# Reshaping a nanobody's interface with an XRE family regulator

The target was an XRE family transcriptional regulator from Lachnospiraceae, possibly just one domain of it, and the binder was a nanobody (VHH). Every structure here was computed rather than measured, as was every verdict on whether binding rose, fell or held.

Target sequence: MSSYKKELNDFLREKMRSYRKEHAYSQEHMAEMIRIAPRSYFDQEHGKYGFSALSFVMFLLAFPEEEMMEMLGEIRALLGHTKKDEAARTL

Starting nanobody: EVQLVESGGGLVQPGGSLRLSCVGSGRLSRYSIMGWYRQAPGQEPEFLARIFYTVKPTYADSVKGRFTISRDLAKSTVYLQMDYLKPEDTAVYYCNAQRIYGKGEAWGQGTQVTVSS

Backbone model:
């Protein structure tokens, strides 16, 4: 179970970093978008702390519905990669 | 709004190896599926490999065991490692980006791979 926590945190960190870089946003802009302190965003993007459920929800809400669904599809693929449950991939 | 550029093609001897790179610019993170295709003159395009996010690679039978796809998100790059190359692998190789649920597709310009003695 610890591998899922690490994998999900790594996924969210890389997604936030990619989103920020692709839009040429500052870390302060990202912090404002997901409504956390800039230092908290910096620490999360650099892996010092895991992401809170609030940060995740606010990040998802920044996406149009189609892009949000793509991210959820990636999460489903990532979790199925552990080979413990193939049901999510077949549904 | 996303651009894909392949590199790493060239001339290689049979049995040799080559690593192709595909660098994306723009909104690449919107494309959850990355893949490689090839086309030889007078032939239909052939699917080679695809990867979902950074996991679950899938390969065509013709290259399974010889080719490996991987993705480096930090570098916005997808790789195709090609080992044990044969003359029949000679083709133009294309990088492709697709979505799981959304519509839209992007292609690179292609890079030539030639396997000959």

Residues are numbered sequentially along each chain, not by an antibody scheme. In the starting model, the nanobody's CDR1 lay against target K15, E22, H23, E67 and E74, while CDR2 reached F11 and the region from E74 to H81. CDR3 ran along the glutamate-rich helical stretch around target E70. Each mutant was built on and compared with the baseline, the best design so far.

## CDR3 and CDR1 against the glutamates

The first mutant combined I100R and Y101N. Both original residues hydrogen-bonded to target E70 through their backbones; I100 rested on target G73 and E74, while Y101 covered M69, E70 and G73 and bonded to R76. The substitutions were predicted to make binding far worse. No reliable pose emerged, so lost packing is only a possible explanation.

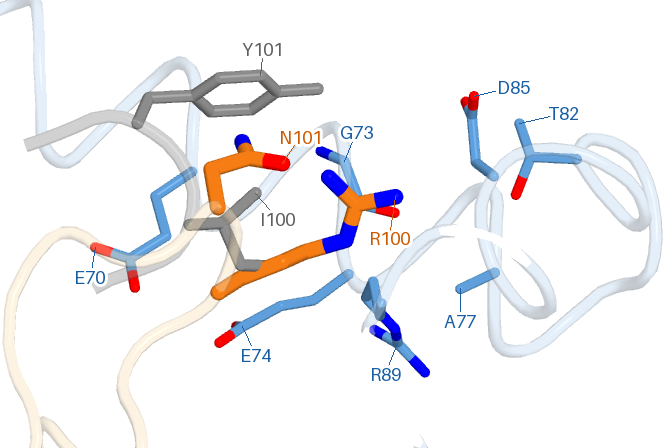
I100R and Y101N near target E70, G73, E74 and A77, with old side chains gray, new ones orange and target residues blue. These views use one predicted model apiece and draw its polar contacts as dashes; some don't hold up in repeat predictions, and the text doesn't count them.

Next came L28Y, S29A and Y101D. L28 and S29 had hydrogen-bonded to target E22, S29 also to K15, and Y101 had covered the M69 patch. Computed affinity decreased, and the binder could not be placed with confidence. An aspartate beside target E70 may have been repelled.

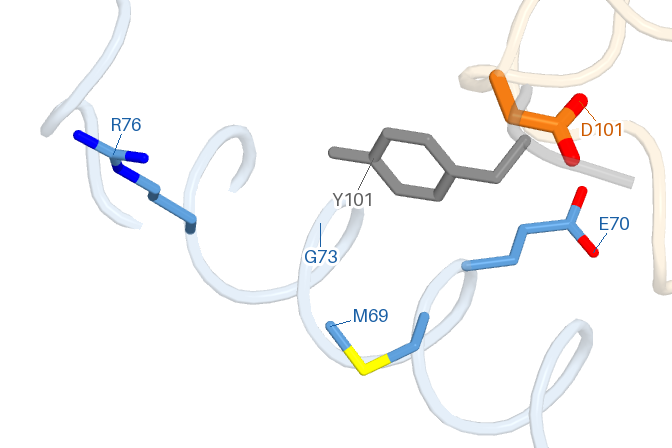
Y101D beside target M69, E70, G73 and R76.

S29R, R99L and G102Q altered the serine at target K15 and E22, an arginine salt-bridged to target E66 and E67, and a glycine whose backbone bonded to E70. Predicted affinity worsened sharply. The pose was uncertain, but leucine cannot form salt bridges, which plausibly contributed.

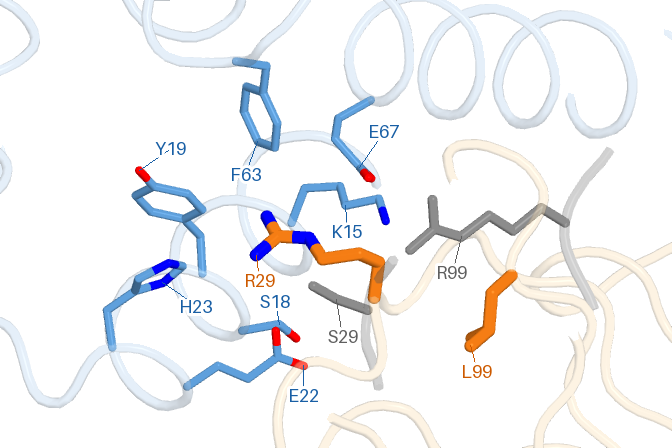
S29R and R99L laid onto the earlier pose, near target K15, E22, F63 and E67.

R30K and G102D changed an arginine resting on target E67 and that same glycine. The models suggested less avid binding, without a dependable pose. Again, an added carboxylate near the target's glutamates may have been unwelcome.

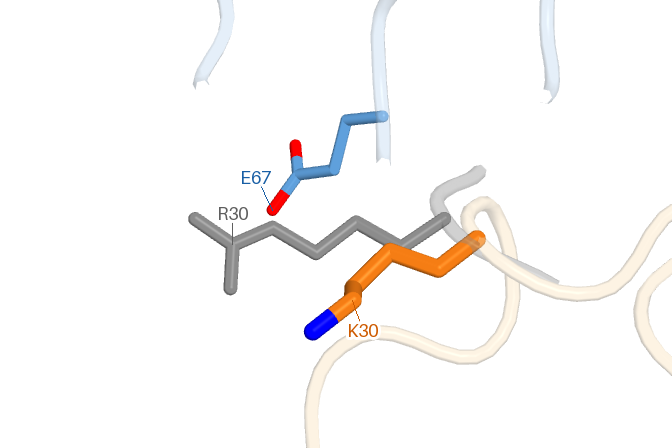
R30K beside target E67.

## CDR2 and its neighboring loops

V55I and K56R were joined with G102L. V55 had nestled against target A77, L78 and H81, K56 had only grazed H81, and G102 had bonded to E70. The modelled binder held the target about as firmly, so the baseline stayed. In a shifted pose, R56 gained a salt bridge to target E7 and bonds to the backbone of A77 and L78. L102 kept the backbone bond and leaned on target E66 and E70. However, I55 only brushed the target, so gains and losses may have cancelled.

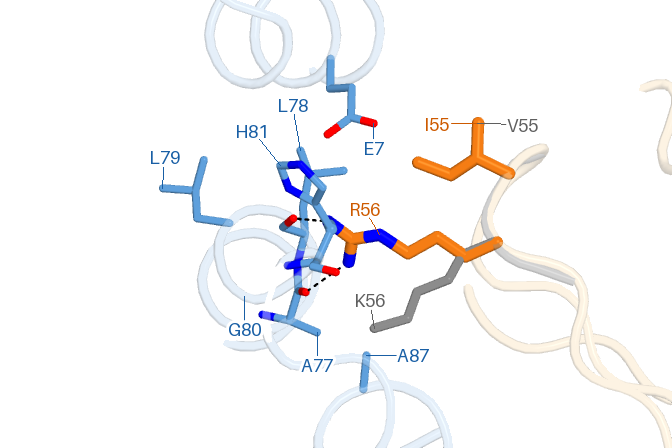
K56R and V55I near target E7, A77, L78 and H81, with the old binder laid onto the new pose.

R27N and R99Y replaced two arginines, one bonded to target H23 and the other paired with E66 and E67. They made predicted binding worse and left the placement unresolved. Removing positive charge opposite an acidic surface was a plausible cause.

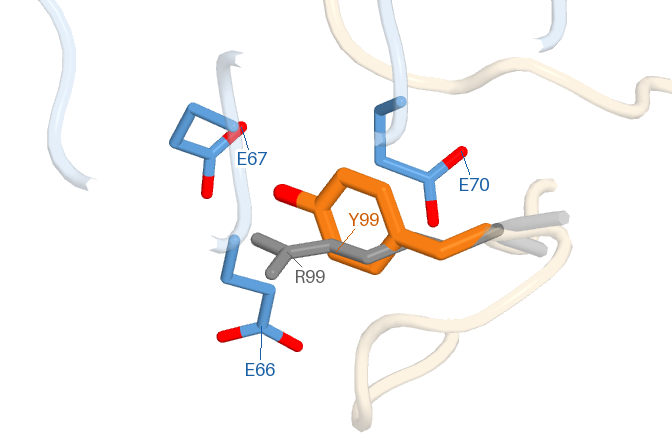
R99Y laid onto the earlier pose, beside target E66, E67 and E70.

S29Y was then combined with K56R and G102L, at the positions facing target K15 and E22, H81, and E70, respectively. Computed affinity increased, and all three substitutions entered the baseline. Y29 spread across target K15, S18, Y19 and E22 while keeping hydrogen bonds to K15 and E22. R56 bonded to the backbone of target A77 and L78, and L102 lay against E66 and E70.

The pose shifted, giving binder R27 and R30 salt bridges to target E22 but costing binder S32 its hydrogen bonds. The ring's broad contact probably helped, although this mutant differed from the earlier K56R and G102L combination at both positions 29 and 55.

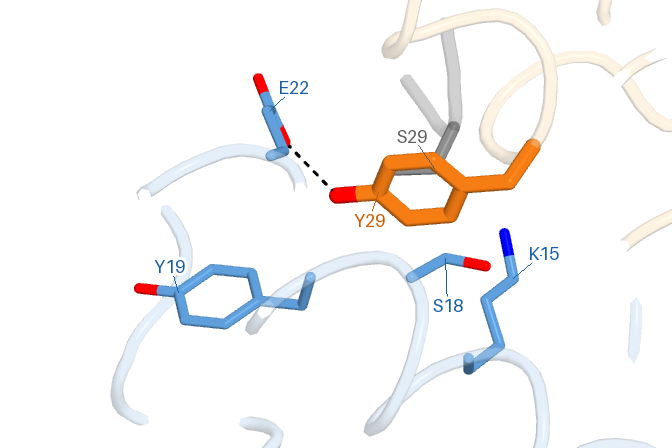
S29Y among target K15, S18, Y19 and E22.

## Charged and aromatic side chains across the loops

R27K and R30K exchanged arginines that both formed salt bridges with target E22, with R30 also reaching E67. Predicted affinity worsened. K30 kept the bridge to E67, but neither lysine paired with E22. Charge alone was apparently insufficient, perhaps because arginine's longer reach and forked tip engage carboxylates more readily.

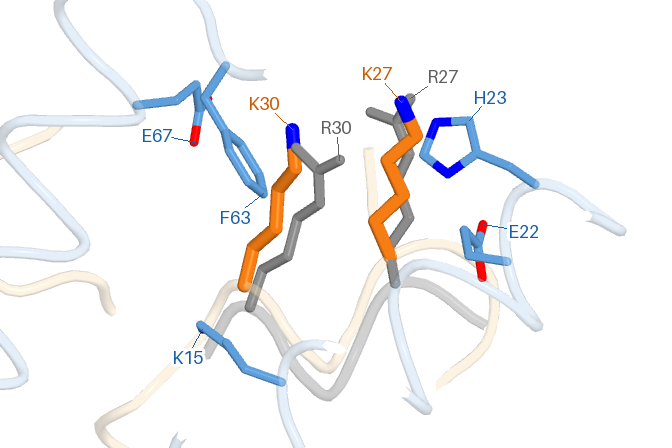
R30K and R27K near target K15, E22, F63 and E67.

Y29K, R99Y and Y101R changed the ring over target K15 to E22, the arginine paired with E67, and the ring on M69 and G73. This mutant was expected to bind much less avidly. The pose moved, K29 scarcely reached the target, and Y99 touched E70 but made no salt bridge. R101 retained contact with target M69 and the backbone bond to E70, so the losses at positions 29 and 99 seemed the likelier causes.

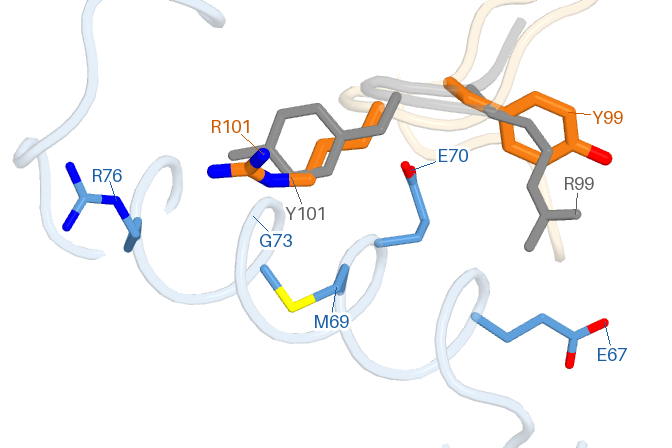
Y101R and R99Y near target E67, M69, E70 and G73.

S32T, Y53K and R99S altered residues that touched target E74, F11, and E67 and E70, respectively. The modelled binder held the target far less firmly and had no trustworthy pose. Losing both an aromatic partner for F11 and a salt bridge could explain this.

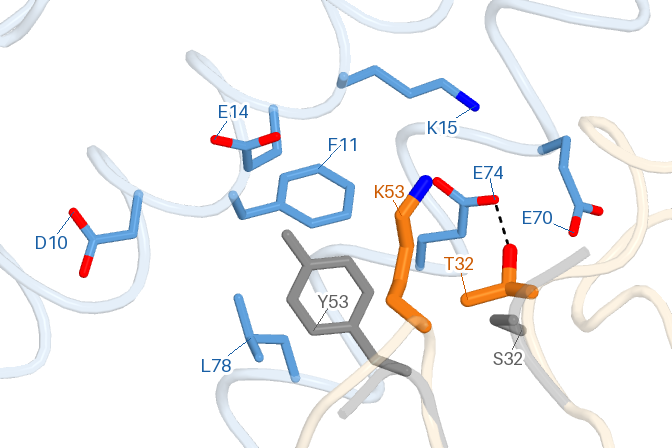
Y53K and S32T near target F11, E14, E70 and E74.

P57W and Y101P replaced a proline with no steady target contact and the tyrosine on target M69 and G73. They made predicted binding far worse, with no clear placement. Proline lacks a backbone NH, so it may have broken position 101's bond to target E70, though the bulky tryptophan could also have interfered.

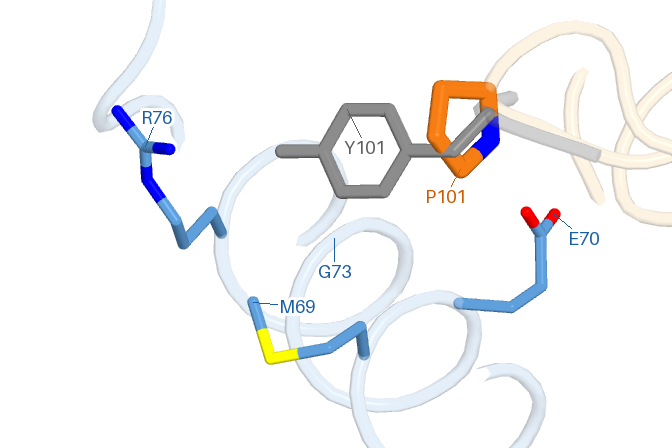
Y101P laid onto the earlier pose, near target M69, E70, G73 and R76.

F52N and T58S changed a ring seated on target E74, A77 and L78 and a threonine just brushing L91. Computed affinity fell steeply, and the pose was again uncertain. A small polar asparagine was probably a poor cover for that largely nonpolar patch.

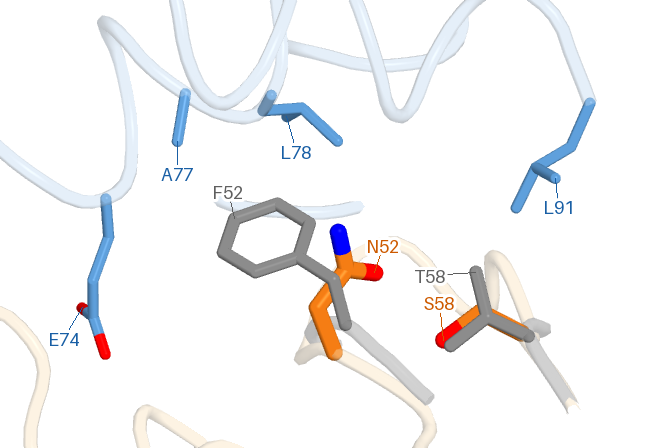
F52N and T58S laid onto the earlier pose, near target E74, A77, L78 and L91.

## The CDR1 and CDR3 surfaces and target F11

Y29S and I100V shrank the ring over target K15 to E22 and the isoleucine at E70 and E74. Predicted affinity worsened. V100 kept the backbone bond and contacted target G73 and E74, whereas S29 only skimmed K15, S18 and E22, pointing to the missing ring as the likelier cause.

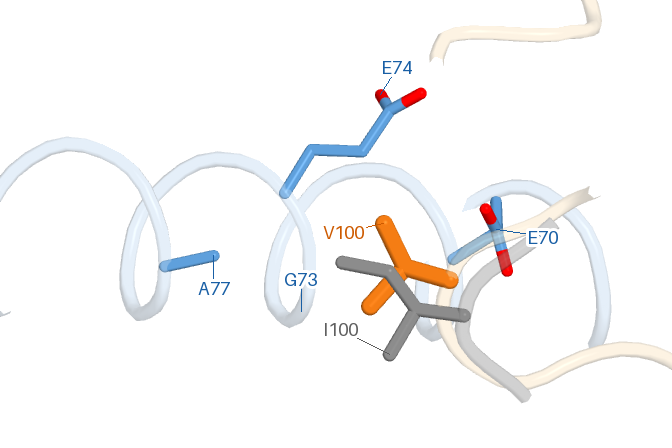
I100V beside target E70, G73, E74 and A77.

G26S and Y101R altered a glycine grazing target E22 and the tyrosine on M69 and G73. The models suggested more avid binding, and both were carried forward. S26 remained at the fringe, but R101 bonded to the backbone of target M69, lay along M69, E70 and G73, and kept its backbone bond to E70. Binder R99 also gained a salt bridge to E70.

Arginine's long stem and polar tip seemed to suit this spot. Its earlier appearance had come with the loss of binder Y29 and R99, which may have masked any benefit.

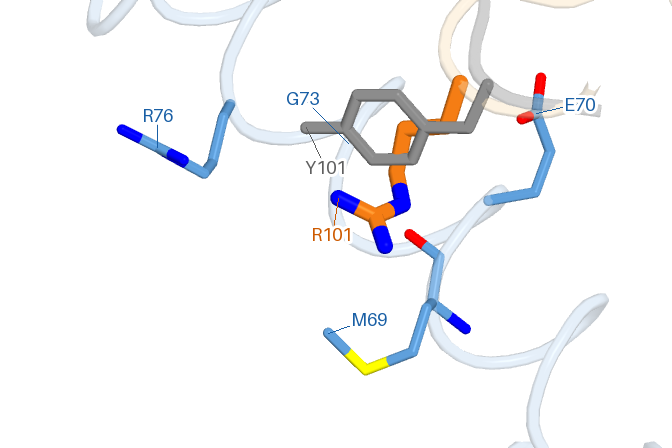
Y101R beside target M69, E70, G73 and R76.

Y53F and G104D changed the tyrosine against target F11 and a glycine with no steady target contact. The modelled binder held the target more firmly and became the baseline. F53 touched both target F11 and E14, while D104 stayed clear of the target. Elsewhere, binder R30 reached target F63, S32 regained its bond to E74, and R56 paired with E7 while losing its bond to A77. Dropping the hydroxyl may have let the ring settle better, but neither substitution was tested alone.

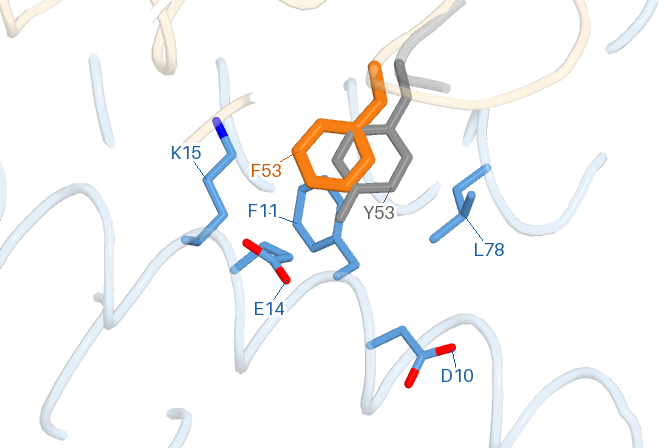
Y53F near target D10, F11, E14 and K15.

Y29D and I100V replaced the ring over target K15 to E22 and the isoleucine on G73 and E74. They made predicted binding far worse. V100 preserved its contacts, but D29 engaged only target S18, the pose shifted, and binder R30 lost its hold on F63 and E67. A short acid near target E22 probably combined poor coverage with repulsion.

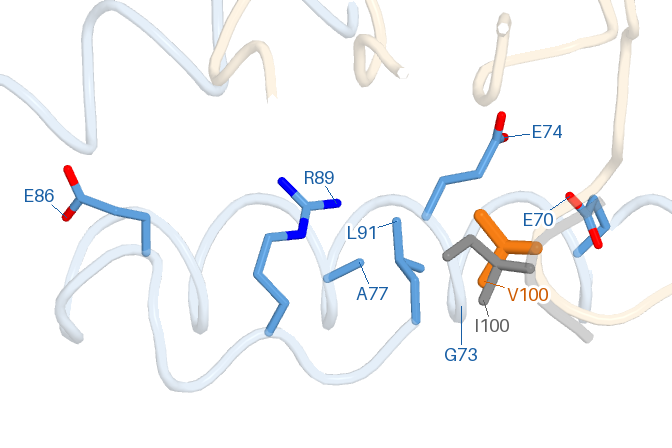
I100V near target E70, G73, E74 and A77.

## The interface as a whole

The best design carried G26S, S29Y, Y53F, K56R, Y101R, G102L and G104D. It was predicted to bind far better than the start, with a confidently modelled interface.

Final nanobody: EVQLVESGGGLVQPGGSLRLSCVGSSRLYRYSIMGWYRQAPGQEPEFLARIFFTVRPTYADSVKGRFTISRDLAKSTVYLQMDYLKPEDTAVYYCNAQRIRLKDEAWGQGTQVTVSS

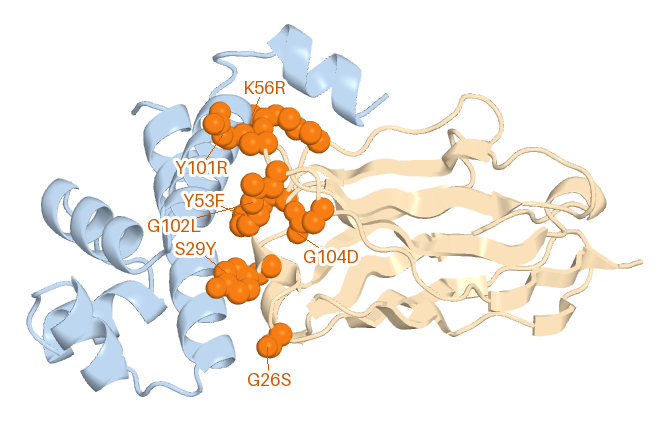
The final complex, with the target pale blue, the binder pale orange and side chains differing from the start as orange spheres.

Because substitutions came in groups, the lessons for individual positions are inferences. The predictions favored aromatic cover at binder positions 29, 52 and 53: tyrosine over target K15 to E22, and phenylalanines on the A77 and L78 patch and on F11. They also favored arginines at binder positions 27, 30, 56 and 99, paired with target E22, E67, E7 and E70. Binder residues 100 to 102 anchored their backbone on target E70, with isoleucine, arginine and leucine lying along the helix.

The predictions argued against small or charged residues at binder position 29, lysines replacing the CDR1 arginines, and any loss of R99. Polar replacements at 52 or 53, proline at 101, and acids at 101 or 102 facing the target's glutamates also appeared only in mutants predicted to bind worse.